# Substitutions in a nanobody against UPF0225 protein FHR72_001602

The target was the UPF0225 protein FHR72_001602 from Actinomycetes.

Target sequence: MRSNEVCPCGSGTAFGACCLPLHLGERHAASAEQLMRSRYSAYVVGDSAYVWRTWHPRTRPAEVNDLEVTWRRLEILDRVAGQAGDDVGEVEFRAHHRVGVLHERSRFEMRAGRWFYVDGDLLD

Starting nanobody, numbered sequentially along the chain: QLQLVESGGGLVQAGGSMRLSCAASRNIIFFSMGWHRQAPGKQRELVAKILLDRTDYADSVKGRFTISRDNTKNTVYLQMNSLKVEDTAVYYCAALRPFGFKEYWGQGTQVTVSS

The two are predicted to dock like this:
Amino acid sequence: MRSNEVCPCGSGTAFGACCLPLHLGERHAASAEQLMRSRYSAYVVGDSAYVWRTWHPRTRPAEVNDLEVTWRRLEILDRVAGQAGDDVGEVEFRAHHRVGVLHERSRFEMRAGRWFYVDGDLLD
Amino acid sequence: QLQLVESGGGLVQAGGSMRLSCAASRNIIFFSMGWHRQAPGKQRELVAKILLDRTDYADSVKGRFTISRDNTKNTVYLQMNSLKVEDTAVYYCAALRPFGFKEYWGQGTQVTVSS
Repeated sequence: MRSNEVCPCGSGTAFGACCLPLHLGERHAASAEQLMRSRYSAYVVGDSAYVWRTWHPRTRPAEVNDLEVTWRRLEILDRVAGQAGDDVGEVEFRAHHRVGVLHERSRFEMRAGRWFYVDGDLLD
Repeated sequence: QLQLVESGGGLVQAGGSMRLSCAASRNIIFFSMGWHRQAPGKQRELVAKILLDRTDYADSVKGRFTISRDNTKNTVYLQMNSLKVEDTAVYYCAALRPFGFKEYWGQGTQVTVSS
């Protein structure tokens, strides 16, 4: 993915000005939603290292699998907390694929000044 | 939650065939589904896995076993051909959820291959 292409996360801005600085470690997500969007972009571009290191250590797998799924669009449905000063946050989203839609409400936690993905509920 | 129930195991002669089924309690379209087996005195090992239309197999079963799924029935299958005595094991269905790391396991079904 080139830095001047539209970011996969659906923000409408270029990848290089959106999620790429987070993937490179130049900045950290300021909110649970920004973390969610940056992790989705990492799944799209195949950056397993970013997905792994932004996973909460309590729930983190030994290695990230299944980055071969070709997601087409991210749709954010809801946000609960997850802002500066919060310890937790939730983001509800749909990830669209050619054969269906993955619907999840994800939980995030602030730890040592950084947001982490914890787990989520799959919704039908 | 996801519940997995295996069926189709039993006794079969070497060289024979058997088909295992794993019925899931919900839609599994984006789950990574797999079959594992544990022979007496051995560690559990992955036999085959499927995610969407991609499959992968242990070297010991390539060309003999085929994993498949029917998403309309929420069911995963393992077709086992040219069975060998060393294929004798308890076979487990397993699932890994999308975007997460939660493993779900069935109770297992015994496959016994006699010479």

All structures and rankings were computational predictions, and none was checked by experiment.

## Round 1: F99Y

In the starting template, F99 of the binder's CDR3 lay against target Y43, W71, F93 and L102, with a backbone hydrogen bond to Y117. Adding a hydroxyl to its ring made the design rank worse.

The tyrosine gained a hydrogen bond to target W71 and a backbone hydrogen bond to D66, but lost contact with F93. This largely aromatic pocket probably could not accept a polar tip without displacing the ring.

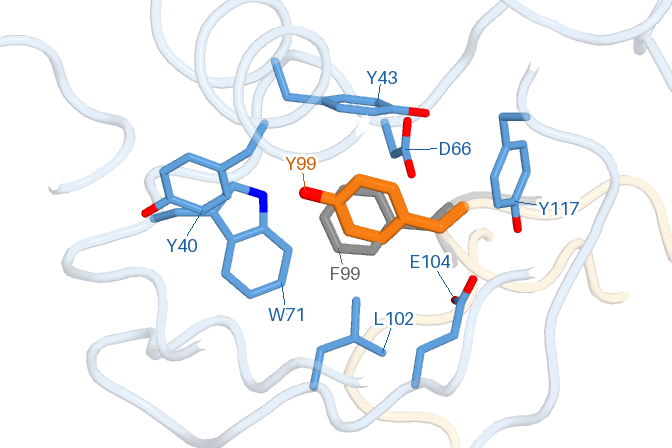
F99Y is shown with the old side chain in gray, the new one in orange, and target residues including Y43, D66 and W71 in blue. Only one of the repeated predictions is pictured each time, with dashes for its possible hydrogen bonds; a bond that most other predictions lack is treated as absent in the text.

## Round 2: R54K

Binder R54, in CDR2, rested against target E68 and formed a salt bridge with it. The lysine variant ranked about level with the template and was not adopted.

Lysine reproduced both interactions, so one long, positively charged side chain seemed to serve as well as the other.

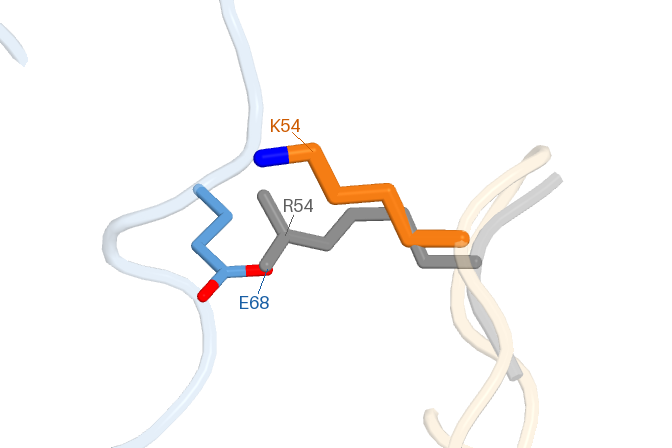
R54K is shown beside target E68.

## Round 3: R54H

The same arginine, paired with target E68, was next replaced by the shorter, mostly neutral histidine. The ranking hardly moved, and R54 stayed.

Histidine still touched E68 but formed no salt bridge. The charge pair therefore appeared to contribute little, as is common where water competes for both partners.

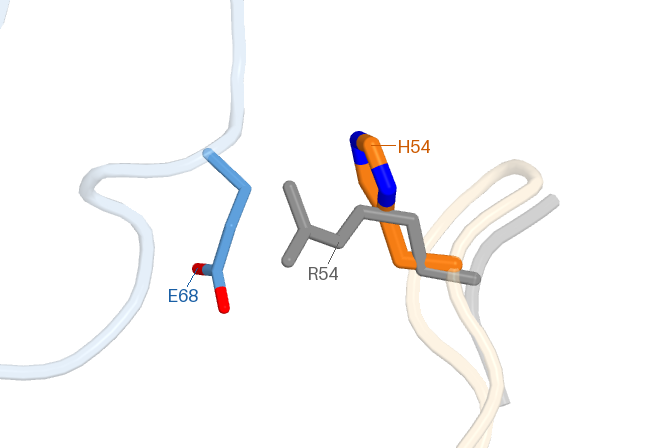
R54H is shown beside target E68.

## Round 4: F30I

The ring of binder F30, in CDR1, contacted target W71, H97 and the stretch from V99 to L102. With isoleucine there, the design ranked about the same, and the template kept F30.

Isoleucine reached all of those residues except V99. Elsewhere, binder L51 gained target L67 and binder P98 gained W71, while binder L52 lost V69. A branched hydrophobic side chain apparently covered this patch adequately without an aromatic ring.

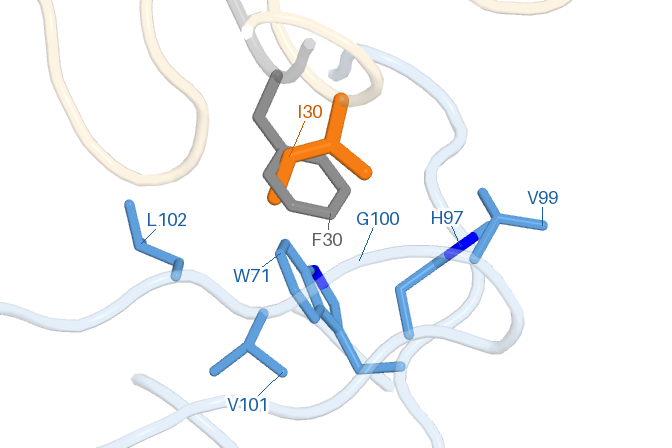
F30I is shown with target W71, H97 and V99 through L102.

## Round 5: R97L

In CDR3, binder R97 formed a salt bridge with target E104, donated a hydrogen bond to the backbone of G120 and lay along L122. Leucine in its place ranked worse.

The new side chain touched target L102 and L122 but could make neither polar interaction. Binder Q1 picked up contacts with target D121 and L122, yet these gains seemingly did not repay the loss of arginine's charged head.

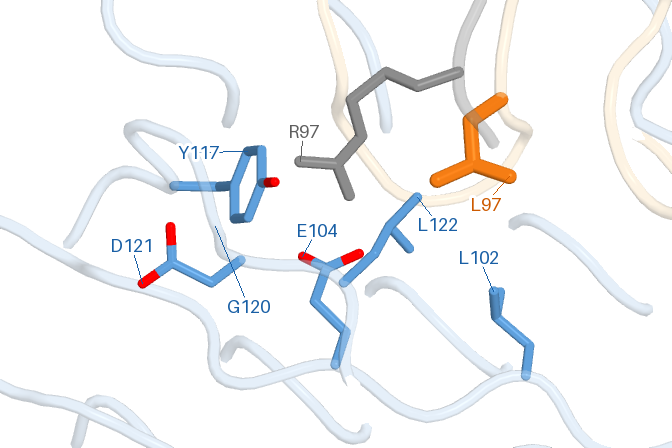
R97L is shown with target L102, E104, G120 and L122.

## Round 6: G100N

Binder G100, in CDR3, had no side chain and only grazed target W55 and Y117. Substituting asparagine gave a design that ranked better and became the template.

Asparagine settled against both aromatic residues, probably filling space that glycine had left empty. Its neighbors also gained contacts: binder F99 made a backbone hydrogen bond to target Y43, and binder F101 reached target V64. Replacing a flexible glycine may have steadied the loop as well.

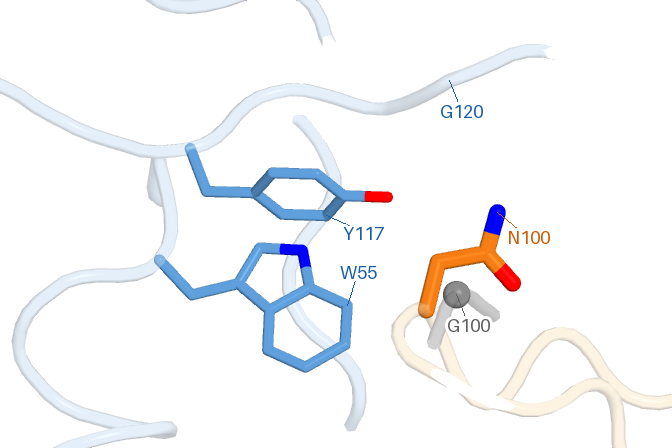
Binder substitution G100N is shown with target W55, Y117 and G120.

## Round 7: P98R

In the new template, P98 of the binder's CDR3 touched target L102. The design ranked worse when this proline became arginine.

Arginine left L102 and formed a salt bridge with target D66, as did binder R54. Meanwhile, binder R97 lost its hydrogen bond to target G120, and binder F99 lost target A95. The new charge pairs likely came at the expense of the loop's fit.

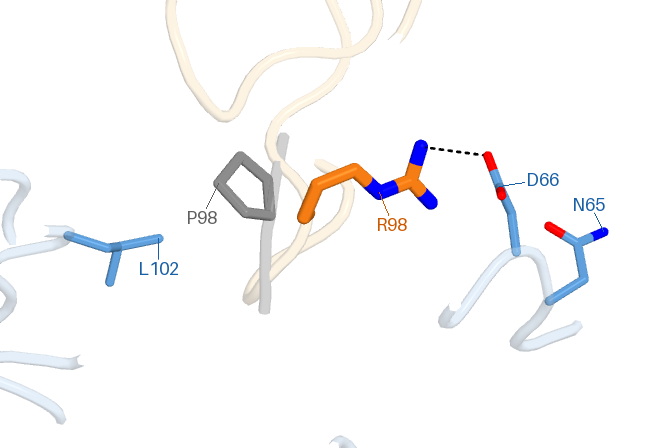
P98R is shown with target N65, D66 and L102.

## Round 8: L52N

Binder L52, in CDR2, sat against target V69 and H97. Asparagine, similar in size but polar, ranked worse than the template.

It made a hydrogen bond to the backbone of target E68 but gave up both of leucine's contacts. Binder F30, F31 and L51 also lost hydrophobic contacts. This suggested that the site needed nonpolar coverage, which a hydrogen bond could not replace.

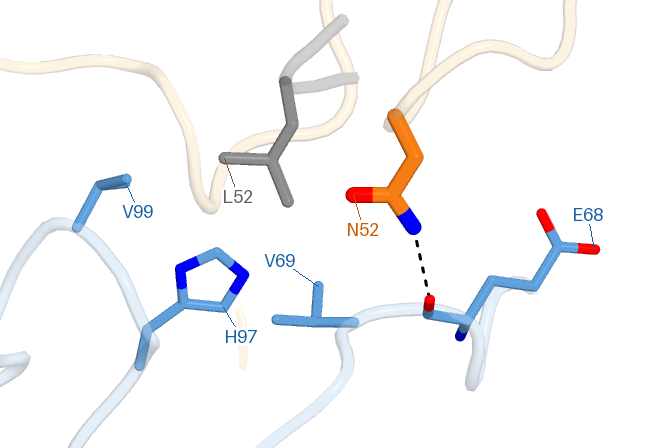
L52N is shown with target E68, V69, H97 and V99.

## Round 9: R54A

Binder R54 now engaged target E68 through close contact, a salt bridge and a hydrogen bond to its backbone. Trimming the side chain to alanine left the ranking essentially unchanged, and the template was retained.

Alanine had no lasting contact with the target. Together with the lysine and histidine variants, this implied that position 54 added little, however convincing its interactions looked.

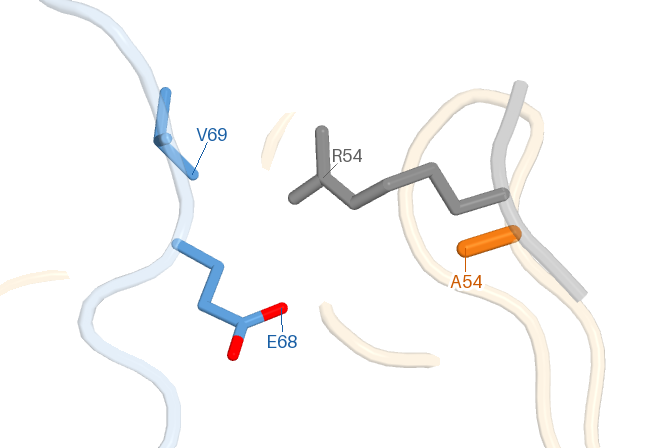
R54A is shown with target E68 and V69.

## Round 10: R97K

Lysine preserved the positive charge of binder R97, which contacted target E104, G120 and L122. This variant ranked worse.

The salt bridge to E104 and the contact with L122 survived, but the hydrogen bond to the G120 backbone did not, and binder N100 lost target W55. Since leucine had also fallen short, the position probably relied on arginine's broad guanidinium group, which can engage several polar partners at once.

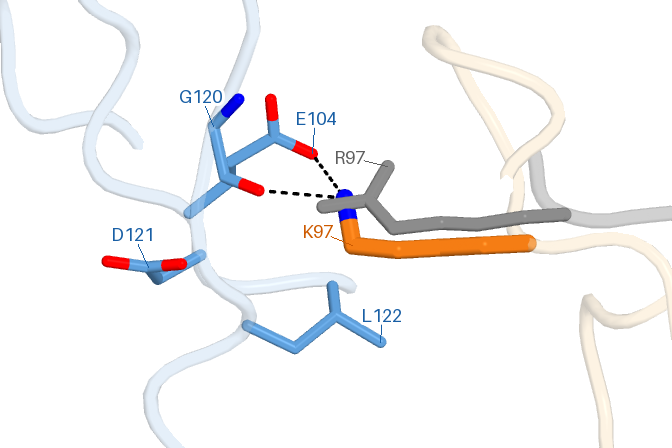
R97K is shown with target E104, G120, D121 and L122.

## Round 11: N100V

Binder N100, which leaned on target W55 and Y117, was changed to valine. The result ranked better and was carried forward as the template.

Valine contacted target G120 and L122 instead. Binder R97 gave up its hydrogen bond to G120 but gained contact with target L102 and a salt bridge to D124, and binder L51 reached target L67. A compact nonpolar side chain seemed to suit the surface at L122, although the surrounding adjustments may also have helped.

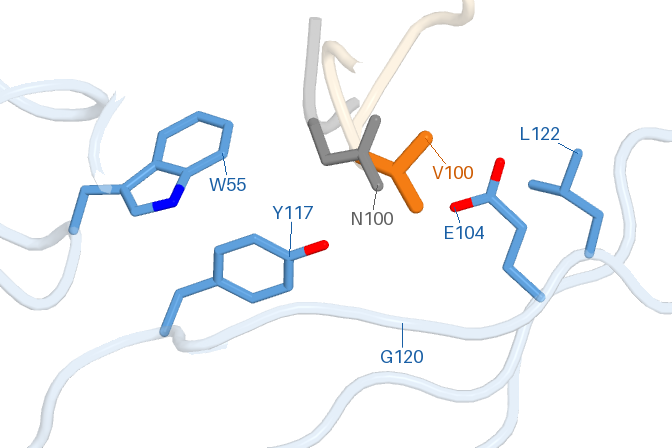
N100V is shown with target W55, Y117, G120 and L122.

## Round 12: F99M

By this stage, binder F99 was surrounded by target Y40, Y43, W71, F93, A95, L102 and E104. Exchanging it for methionine produced a design that ranked far worse.

Methionine kept most of these partners but lost A95 and E104, and the backbone hydrogen bond moved from target Y43 to Y117. Binder P98 also parted from target L67 and W71. A flexible chain presumably filled the pocket less well than a flat ring, and the tyrosine result suggested that the ring should also be nonpolar.

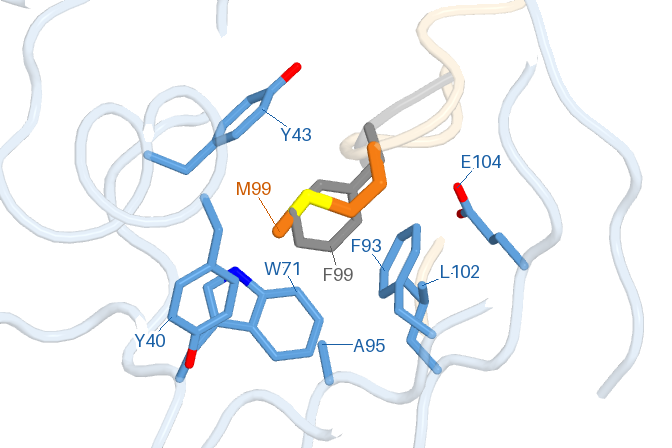
F99M is shown with target Y40, Y43, W71, F93, A95, L102 and E104.

## Round 13: V100Y

Tyrosine was introduced at binder V100, which adjoined target G120 and L122. Compared with the template, it ranked far worse.

The ring touched target D119 in place of valine's partners. Binder R97 regained its hydrogen bond to target G120 but lost L102 and the salt bridge to D124. A space that accommodated asparagine or valine was probably too small for tyrosine.

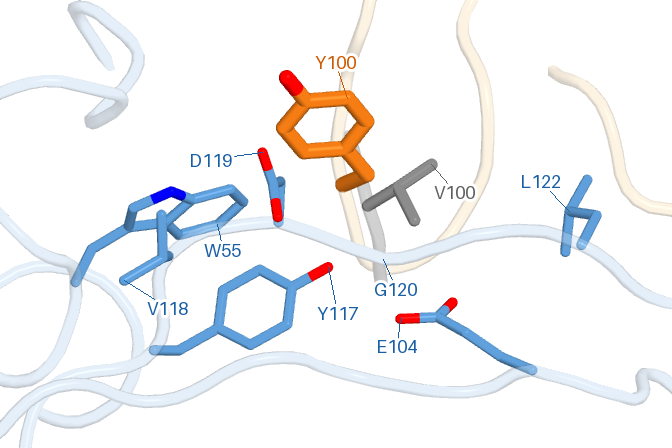
V100Y is shown with target W55, Y117, D119, G120 and L122.

## Round 14: P98V

Binder P98 now contacted target L67, W71 and L102. Valine ranked better here, and this design became the template.

Of those partners, valine kept only W71, while binder R26 lost a contact with target L122 and binder F99 lost target Y40. The contacts thus did not explain the gain. One possibility was that valine eased proline's backbone constraint without introducing the length and charge of arginine.

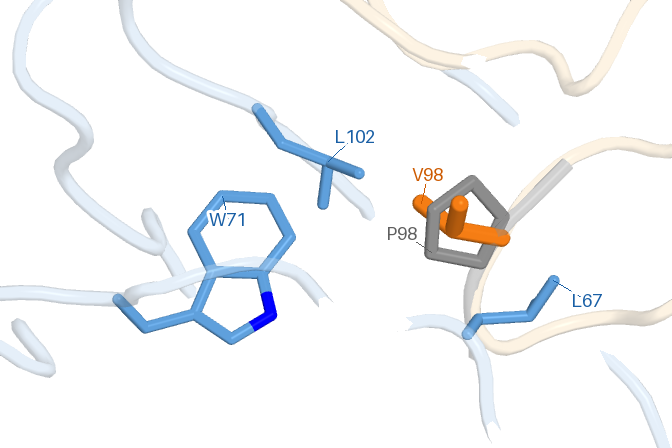
P98V is shown with target L67, W71 and L102.

## Round 15: F101P

Binder F101, in CDR3, spanned target Y43, W55, P61, V64 and L67. A proline at this position made the design rank worse.

Proline kept only W55 from that group and otherwise touched target T59, Y117 and D119. Binder R97 lost its salt bridge to target E104, and binder F99 also lost contact with E104. The substitution likely both uncovered a hydrophobic patch and distorted the loop.

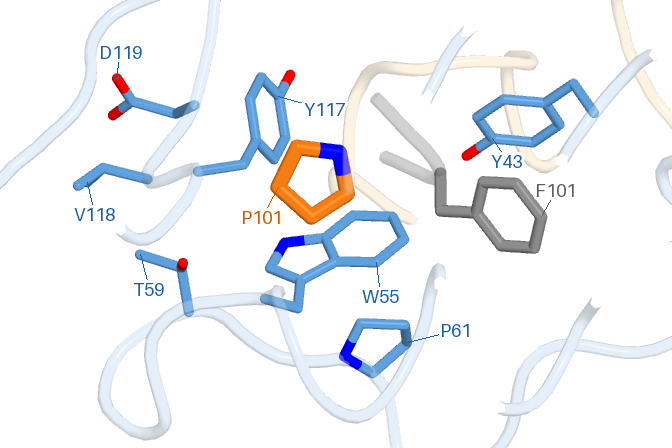
F101P is shown with target Y43, W55, T59, P61, Y117 and D119.

## Round 16: L52K

Lysine replaced binder L52, which still covered target V69 and H97. The variant ranked far worse, so leucine remained.

The nanobody could not be placed reliably on the target, leaving no new contacts to interpret. As with asparagine, a polar group was probably unwelcome on this patch, and burying a charge would be costlier still.

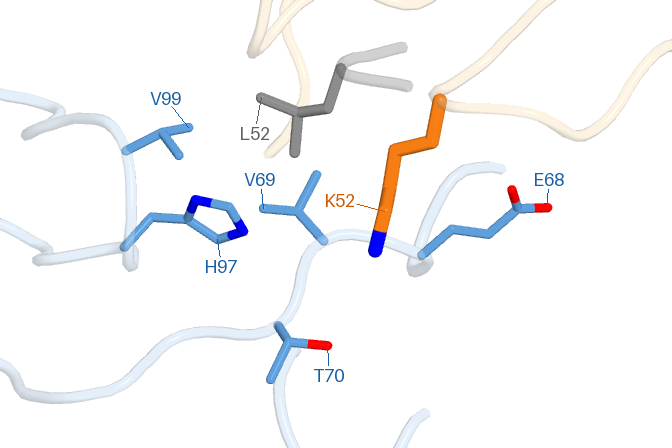
L52K is shown with target E68, V69, T70, H97 and V99.

## The final design and what the target favors

The best design was the template from round 14, which differed from the start by P98V + G100V. It ranked far better than the starting nanobody, and its interface was predicted with confidence.

Final sequence: QLQLVESGGGLVQAGGSMRLSCAASRNIIFFSMGWHRQAPGKQRELVAKILLDRTDYADSVKGRFTISRDNTKNTVYLQMNSLKVEDTAVYYCAALRVFVFKEYWGQGTQVTVSS

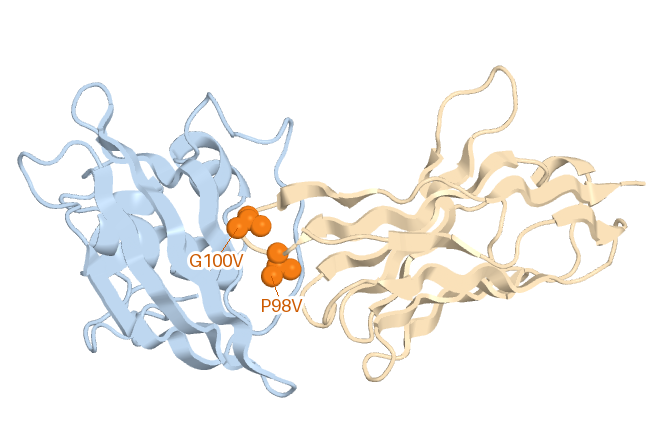
The final complex is shown with the target in pale blue, the binder in pale orange and the side chains of P98V + G100V as orange spheres.

The predictions favored an interface carried mainly by a hydrophobic CDR3. Phenylalanine was preferred at binder position 99, in the pocket lined by target Y43, W71, F93 and L102, and at position 101, against target W55, P61 and V64. Compact valines did best at binder positions 98 and 100. Position 97 favored arginine, which in the final model paired with target E104 and D124.

Outside CDR3, the predictions favored leucine at binder position 52, over target V69 and H97. Binder position 30 accepted either phenylalanine or isoleucine, and position 54 tolerated every substitution tried.

The rankings argued against polar or charged side chains at binder position 52, leucine or lysine at 97, arginine at 98, a hydroxyl or flexible chain at 99, a bulky ring at 100 and proline at 101. In general, they favored keeping a well-fitted nonpolar side chain over trading it for a new hydrogen bond or salt bridge.